User: What are the starting design and its target, and how do they fit together?

Target, the heat shock protein HslJ from Orbus: MKKKLCFLLLTTSLMITACDKTKPVQAEDLMHHRFTVKTLNGQAMPNSPQTFIEFGEHLTINGQMCNRFFGQSILTNNELTSPGLAMTKRLCADEQLNQLDSVISELFKNGATVKLDNQTNDKVLLKLTDNSNTIVFELNDLM

Starting binder, 63 residues: MKFEILKIISTPQLLVFDDGTPVYELSFIGKDEDGNLYEVEVYFRIDDGKIFILDIFARRKRQ

Structure prediction before any mutation:
Amino acid sequence: MKKKLCFLLLTTSLMITACDKTKPVQAEDLMHHRFTVKTLNGQAMPNSPQTFIEFGEHLTINGQMCNRFFGQSILTNNELTSPGLAMTKRLCADEQLNQLDSVISELFKNGATVKLDNQTNDKVLLKLTDNSNTIVFELNDLM
Amino acid sequence: MKFEILKIISTPQLLVFDDGTPVYELSFIGKDEDGNLYEVEVYFRIDDGKIFILDIFARRKRQ
């Protein structure tokens, strides 16, 4: 007869889950900021200002991995989407850059869960995650 | 904001949306009215011989 008690515990767990939610990311947290790539799926990438994503007015995006990209994004319930990004067409000798192109295109096509961590080591980290990949960026407004 | 163009960084790059629509990107170093330097990227399309700005990204350069 534990099924009814498990059901009540699940209801309580939903309330606990709601209390554990972090603040939703807002458009203004992203707008007018540049984020440079740090890791892909936990693997360190070159810490280079050449690989980045930047958010503009009304959450337009631009960036560069191997290729430069541009598009309009939509942020809904911590999910960021921008299907069919405009991209240049080149192939880089560095296969990590080619991989990052593919991952960025797929993340924005599938919808990326977005998280910001701004309390660790005086760094602001942007994390974009879909079912297959996680990219971590560091805020870099050095210009 | 308006910029005086000081230096064009590269010739315009061509980006293409999945539907084949072209977008052009121009990067330059600019100066605002107060003399502050920016790295600026302009994304635009050309339609019937006219330029249409899609967005402008500007970052203050550190001194």

Reply: Every structure and binding outcome here is computed rather than measured. The minibinder lays strands 2 to 5 against HslJ. Along strand 2, binder Leu15, Val16 and Phe17 meet the target loop around Met87. Binder Tyr43, Leu54, Asp55 and Phe57 gather around target Phe70, while binder Glu25 and Arg59 form salt bridges with target Arg68 and Glu54, respectively.

User: I only have budget for mutations that improve binding. Does threonine in place of binder Asp18 qualify?

Reply: It doesn't; predicted binding is flat. This loop residue still rests against target Gly84 and adds a backbone hydrogen bond to it, with no evident benefit. The starting design remains the running best.

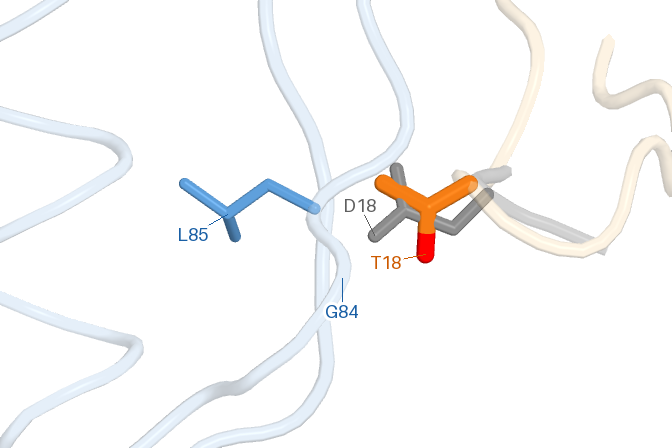
Threonine in place of Asp18 near target Gly84 and Leu85, with the old side chain gray, the new one orange and target residues blue. These views use one predicted model apiece and draw its polar contacts as dashes; the discussion ignores those that don't recur across predictions.

User: Would a binder with tryptophan in place of Glu41, isoleucine in place of Phe57 and tyrosine in place of Arg59 outcompete the running best?

Reply: No, it would plausibly lose by a wide margin. On strand 4, Trp41 escapes repulsion from target Glu54 and touches target Arg68. On strand 5, Tyr59 gives up the salt bridge, and Ile57 loses much of the ring's packing, including target Phe55, Thr60 and Phe70. That lost packing may matter, but the mutations come together.

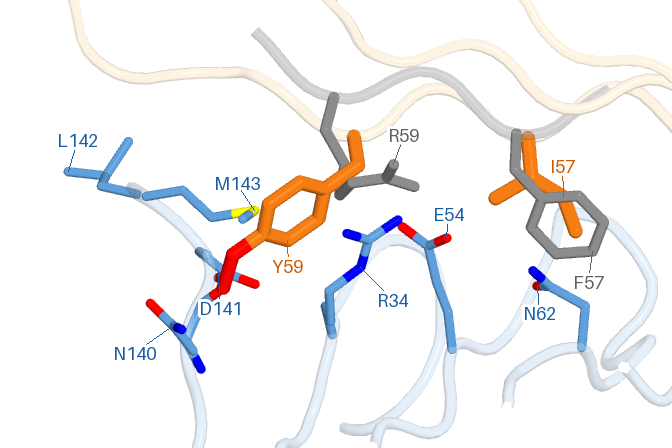
Isoleucine in place of Phe57 and tyrosine in place of Arg59, with target Arg34, Glu54 and Asn62.

User: Should I expect leucine in place of binder Arg59, tryptophan in place of Arg60 and threonine in place of Arg62 to leave binding intact, or change it?

Reply: Expect a change for the worse. Leu59 trades the salt bridge for contact with target Asp141 and Met143. Neighboring Trp60 and loop residue Thr62 make no lasting contact where the arginines grazed the target. Binder Phe57 also slips off target Thr60 and Phe70, which may contribute.

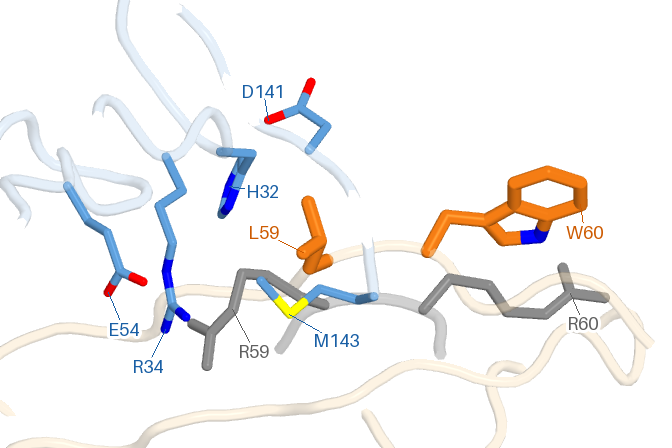
Leucine in place of Arg59 and tryptophan in place of Arg60, with target Arg34, Glu54, Asp141 and Met143.

User: How does isoleucine in place of binder Leu14 change affinity?

Reply: It probably leaves it unchanged. Either side chain at this strand 2 position only brushes target Met87 and Thr88.

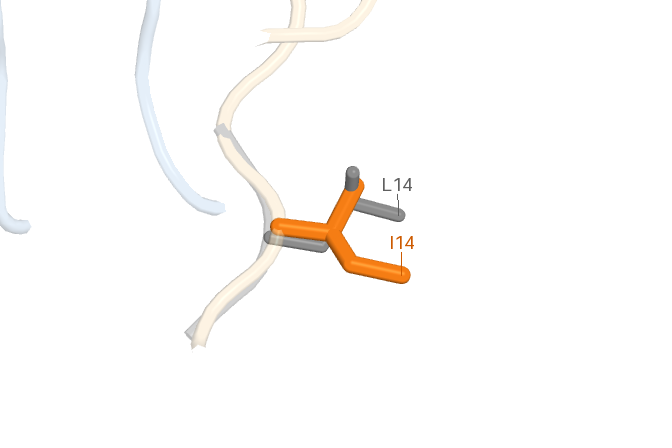
Isoleucine in place of Leu14, with no target residue close enough to draw.

User: Is binding preserved with leucine in place of binder Phe17, lysine in place of Glu41 and serine in place of Phe57?

Reply: No, it's predicted to fall sharply. Leu17 keeps target Ala86 but loses Leu85. Lys41 pairs with target Glu54, only to face the like charge of target Arg34. Ser57 offers a hydrogen bond to target Asn62, probably poor compensation for a broadly packed ring, though its share is uncertain.

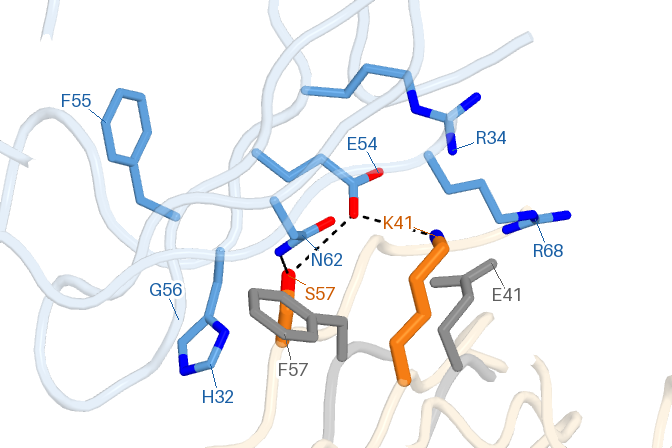
Serine in place of Phe57 and lysine in place of Glu41, with target Arg34, Glu54 and Asn62.

User: Does the binder bind better with tryptophan in place of Val16, valine in place of Asp18 and serine in place of Arg59?

Reply: No, the prediction is far worse. No reliable pose emerges, so contacts can't explain it. Val16's backbone hydrogen bond to target Met87 may be disturbed, but no mutation can be singled out.

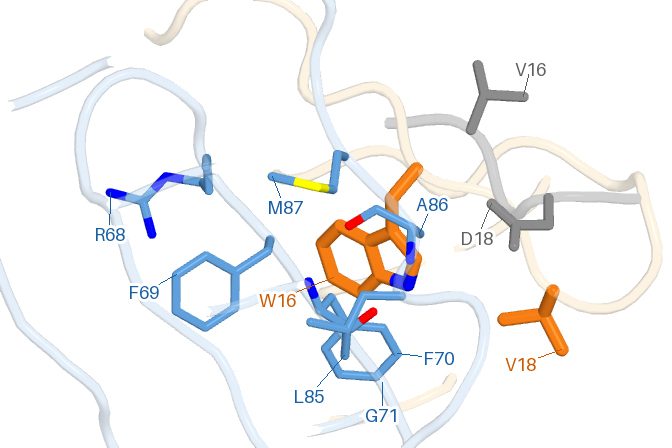
Tryptophan in place of Val16 and valine in place of Asp18, laid onto the earlier pose near target Leu85, Ala86 and Met87.

User: Does threonine in place of binder Leu15 earn a place in my budget?

Reply: It doesn't; predicted binding drops steeply, and the model finds no convincing placement. Leu15 nestles between target Arg68, Phe69 and Phe70 on one side and Ala86, Met87 and Thr88 on the other. Shorter, polar threonine presumably cannot fill that space.

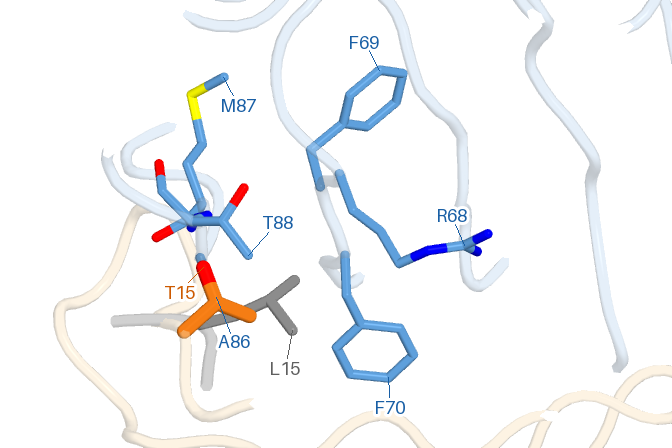
Threonine in place of Leu15, laid onto the earlier pose among target Arg68, Phe70 and Met87.

User: Would tyrosine in place of binder Val16, methionine in place of Phe17 and tyrosine in place of Phe57 beat the running best?

Reply: No, that variant would plausibly lose badly. Tyr16 keeps the backbone bond and reaches target Lys89, while Tyr57 hydrogen-bonds to target Thr60 and Ile61. But Met17 only skims the target loop, and binder Glu25 and Tyr43 stop packing against target Arg68. The new bonds seem not to cover the combined losses.

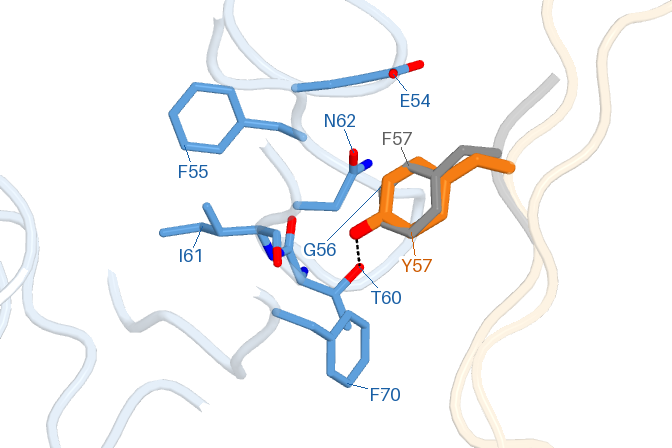
Tyrosine in place of Phe57, with target Thr60, Ile61, Asn62 and Phe70.

User: Should alanine in place of binder Val16 leave binding intact, or change it?

Reply: It should change it for the worse. Ala16 touches target Ala86 and Met87, but the backbone bond disappears, the binder shifts, and its Leu15 loses part of its packing. Beta-branched residues favor strands, so valine may hold this edge in shape better.

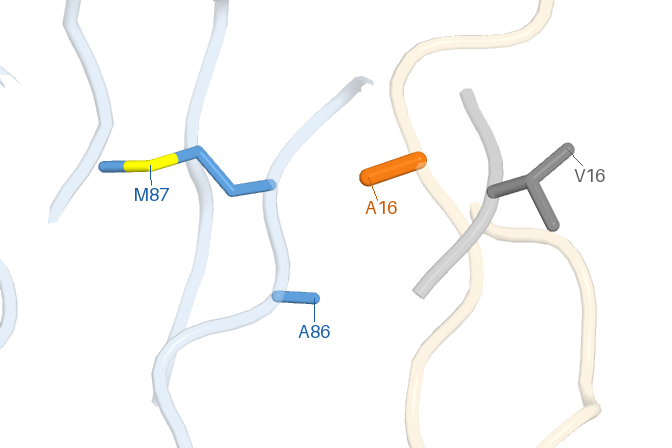
Alanine in place of Val16 near target Ala86 and Met87, with the old binder laid onto the new pose.

User: What happens to affinity with isoleucine in place of binder Val16, tyrosine in place of Glu39 and phenylalanine in place of Tyr43?

Reply: It probably rises, and this becomes the running best. Ile16, also beta-branched, keeps the backbone bond. On strand 4, Tyr39 reaches target Met143, where glutamate had no stable contact. Phe43 lets go of target Arg68 but stays against Asn62 and Phe70. This round alone can't divide the credit.

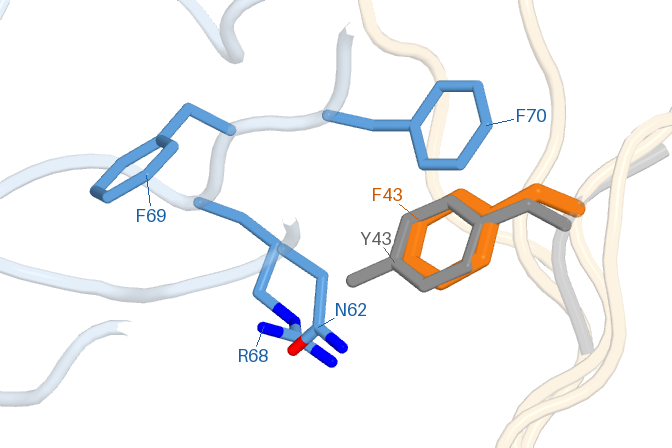
Phenylalanine in place of Tyr43, with target Asn62, Arg68 and Phe70.

User: Is binding preserved with glutamate in place of binder Gln13?

Reply: Yes, essentially preserved in the prediction, so the running best stands. On strand 2, glutamine grazes target Arg68 and Thr88, whereas glutamate forms a salt bridge with target Arg90. Water may weaken such a peripheral pairing.

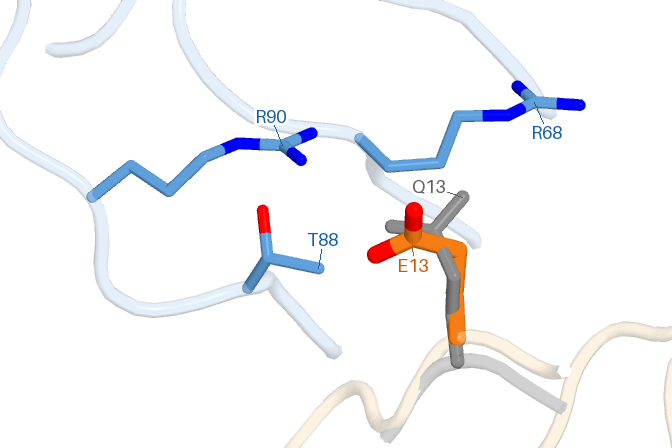
Glutamate in place of Gln13, with target Arg68, Thr88 and Arg90.

User: Is binding better with tyrosine back in place of binder Phe43?

Reply: No, it's predicted to be worse, although the contact and hydrogen bond with target Arg68 return. Shielding the hydroxyl from water may cost more than that bond repays. This reversal suggests Phe43 contributes to the earlier gain.

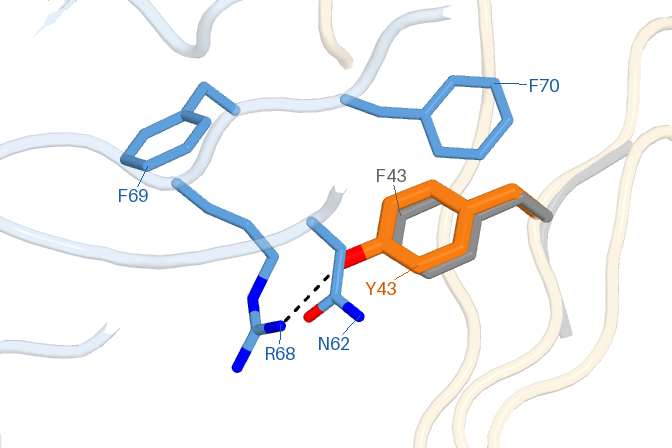
Tyrosine in place of Phe43, with target Asn62, Arg68 and Phe70.

User: On the same budget, does alanine in place of binder Asp55 qualify?

Reply: It qualifies; predicted binding goes up, making this the running best. This strand 5 residue loses its hydrogen bond to target Thr60 but still packs against Thr60 and Phe70. Binder Val23 now meets target Phe70 too. Removing a charge beside that ring likely lets the nonpolar surfaces settle together.

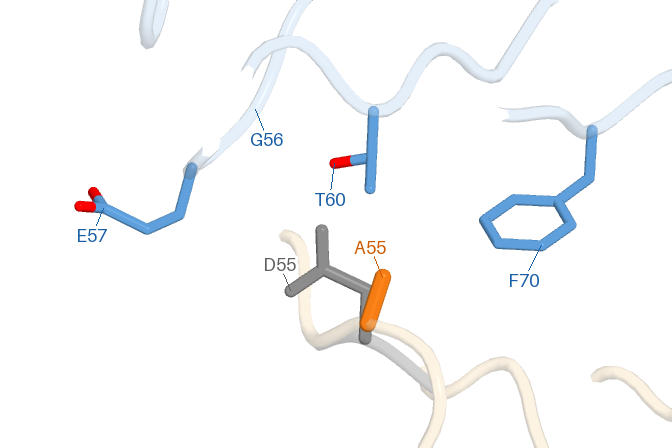
Alanine in place of Asp55, with target Thr60 and Phe70.

User: Would tyrosine in place of binder Phe17, methionine in place of Glu25 and tyrosine in place of Phe43 outcompete that design?

Reply: Plausibly not; they look evenly matched, so nothing carries forward. Tyr17 keeps the ring's contacts with target Gly84, Leu85 and Ala86. Met25, on strand 3, loses the salt bridge to target Arg68, but binder Glu41 takes it up and Tyr43 hydrogen-bonds there. Since Tyr43 alone looks costly, other changes may offset it.

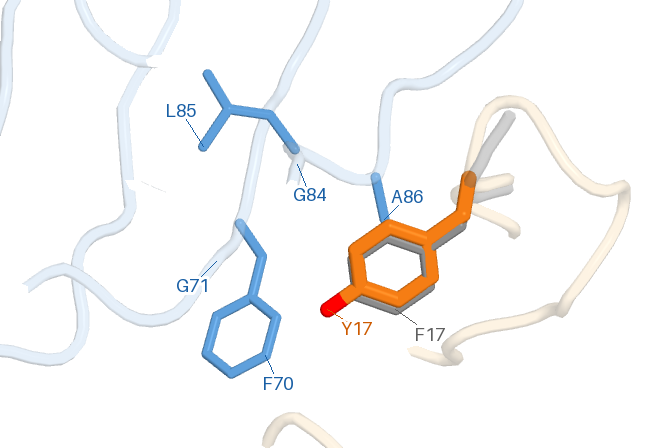
Tyrosine in place of Phe17, with target Gly84, Leu85 and Ala86.

User: Should I expect aspartate in place of binder Arg62 to change binding?

Reply: Expect it to stay intact. The loop arginine only brushes target Asp141 and Leu142, and aspartate makes no lasting contact, so charge seems unimportant here.

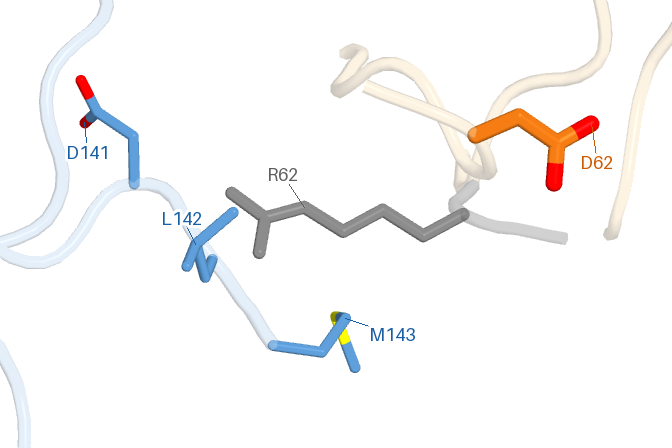
Aspartate in place of Arg62, with target Asp141, Leu142 and Met143.

User: How does glutamine in place of binder Arg59 affect affinity?

Reply: It probably leaves it unchanged. In the running best, Arg59 lies against like-charged target Arg34 and no longer bridges to Glu54. Glutamine removes that repulsion and hydrogen-bonds to the backbone of target His32 and Leu142. The contacts don't explain why no gain follows.

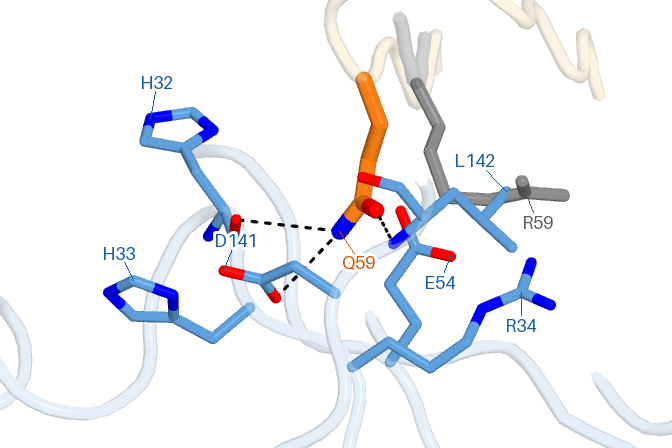
Glutamine in place of Arg59, with target His32, Arg34 and Leu142.

User: Is binding preserved with threonine in place of binder Leu14, valine in place of Leu15 and methionine in place of Arg59?

Reply: No, it's greatly reduced in the model. Thr14 loses its light contact, Met59 moves to target Leu142, and Val15 retains only target Arg68. The pose shifts, breaking binder Ile16's backbone bond. Shortening Leu15 is the likeliest cause, given threonine's result there, though it isn't isolated here.

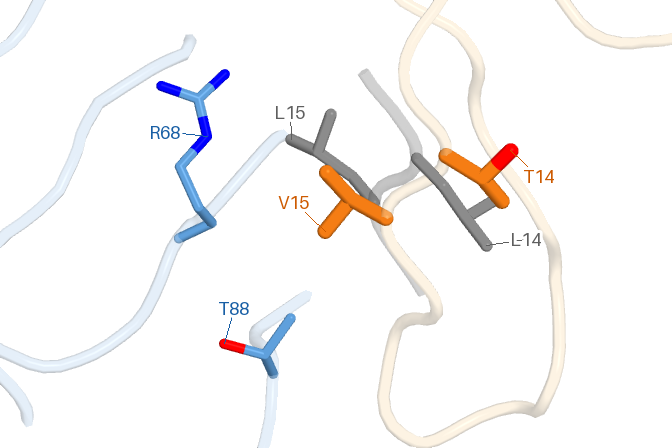
Valine in place of Leu15 and threonine in place of Leu14 near target Arg68 and Thr88, with the old binder laid onto the new pose.

User: Which design comes out best, and what does this target want?

Reply: The best carries Ile16, Tyr39, Phe43 and Ala55. It has a confidently modelled interface and is predicted to bind far better than the start.

Final binder: MKFEILKIISTPQLLIFDDGTPVYELSFIGKDEDGNLYYVEVFFRIDDGKIFILAIFARRKRQ

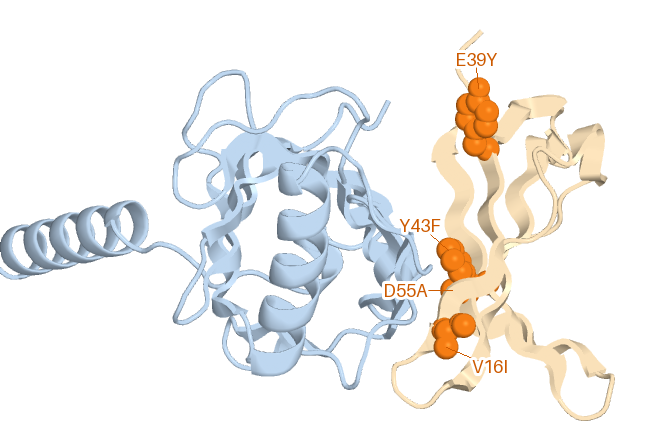
The final complex, with the target pale blue, the binder pale orange and side chains that differ from the start as orange spheres.

The predictions favor nonpolar packing around target Phe70: leucine at binder position 15, phenylalanine at 43 and alanine at 55, supported by Val23 and Leu54. They also favor keeping Phe57, although it is only ever replaced alongside other mutations. Along the target loop, they favor valine or isoleucine at binder position 16, with its backbone bonded to target Met87, and an aromatic ring at 17.

Avoid shortening binder Leu15, trimming position 16 to alanine, or placing a charge at 55. Extra hydrogen bonds or salt bridges from binder positions 13, 18 and 59 bring no predicted gain.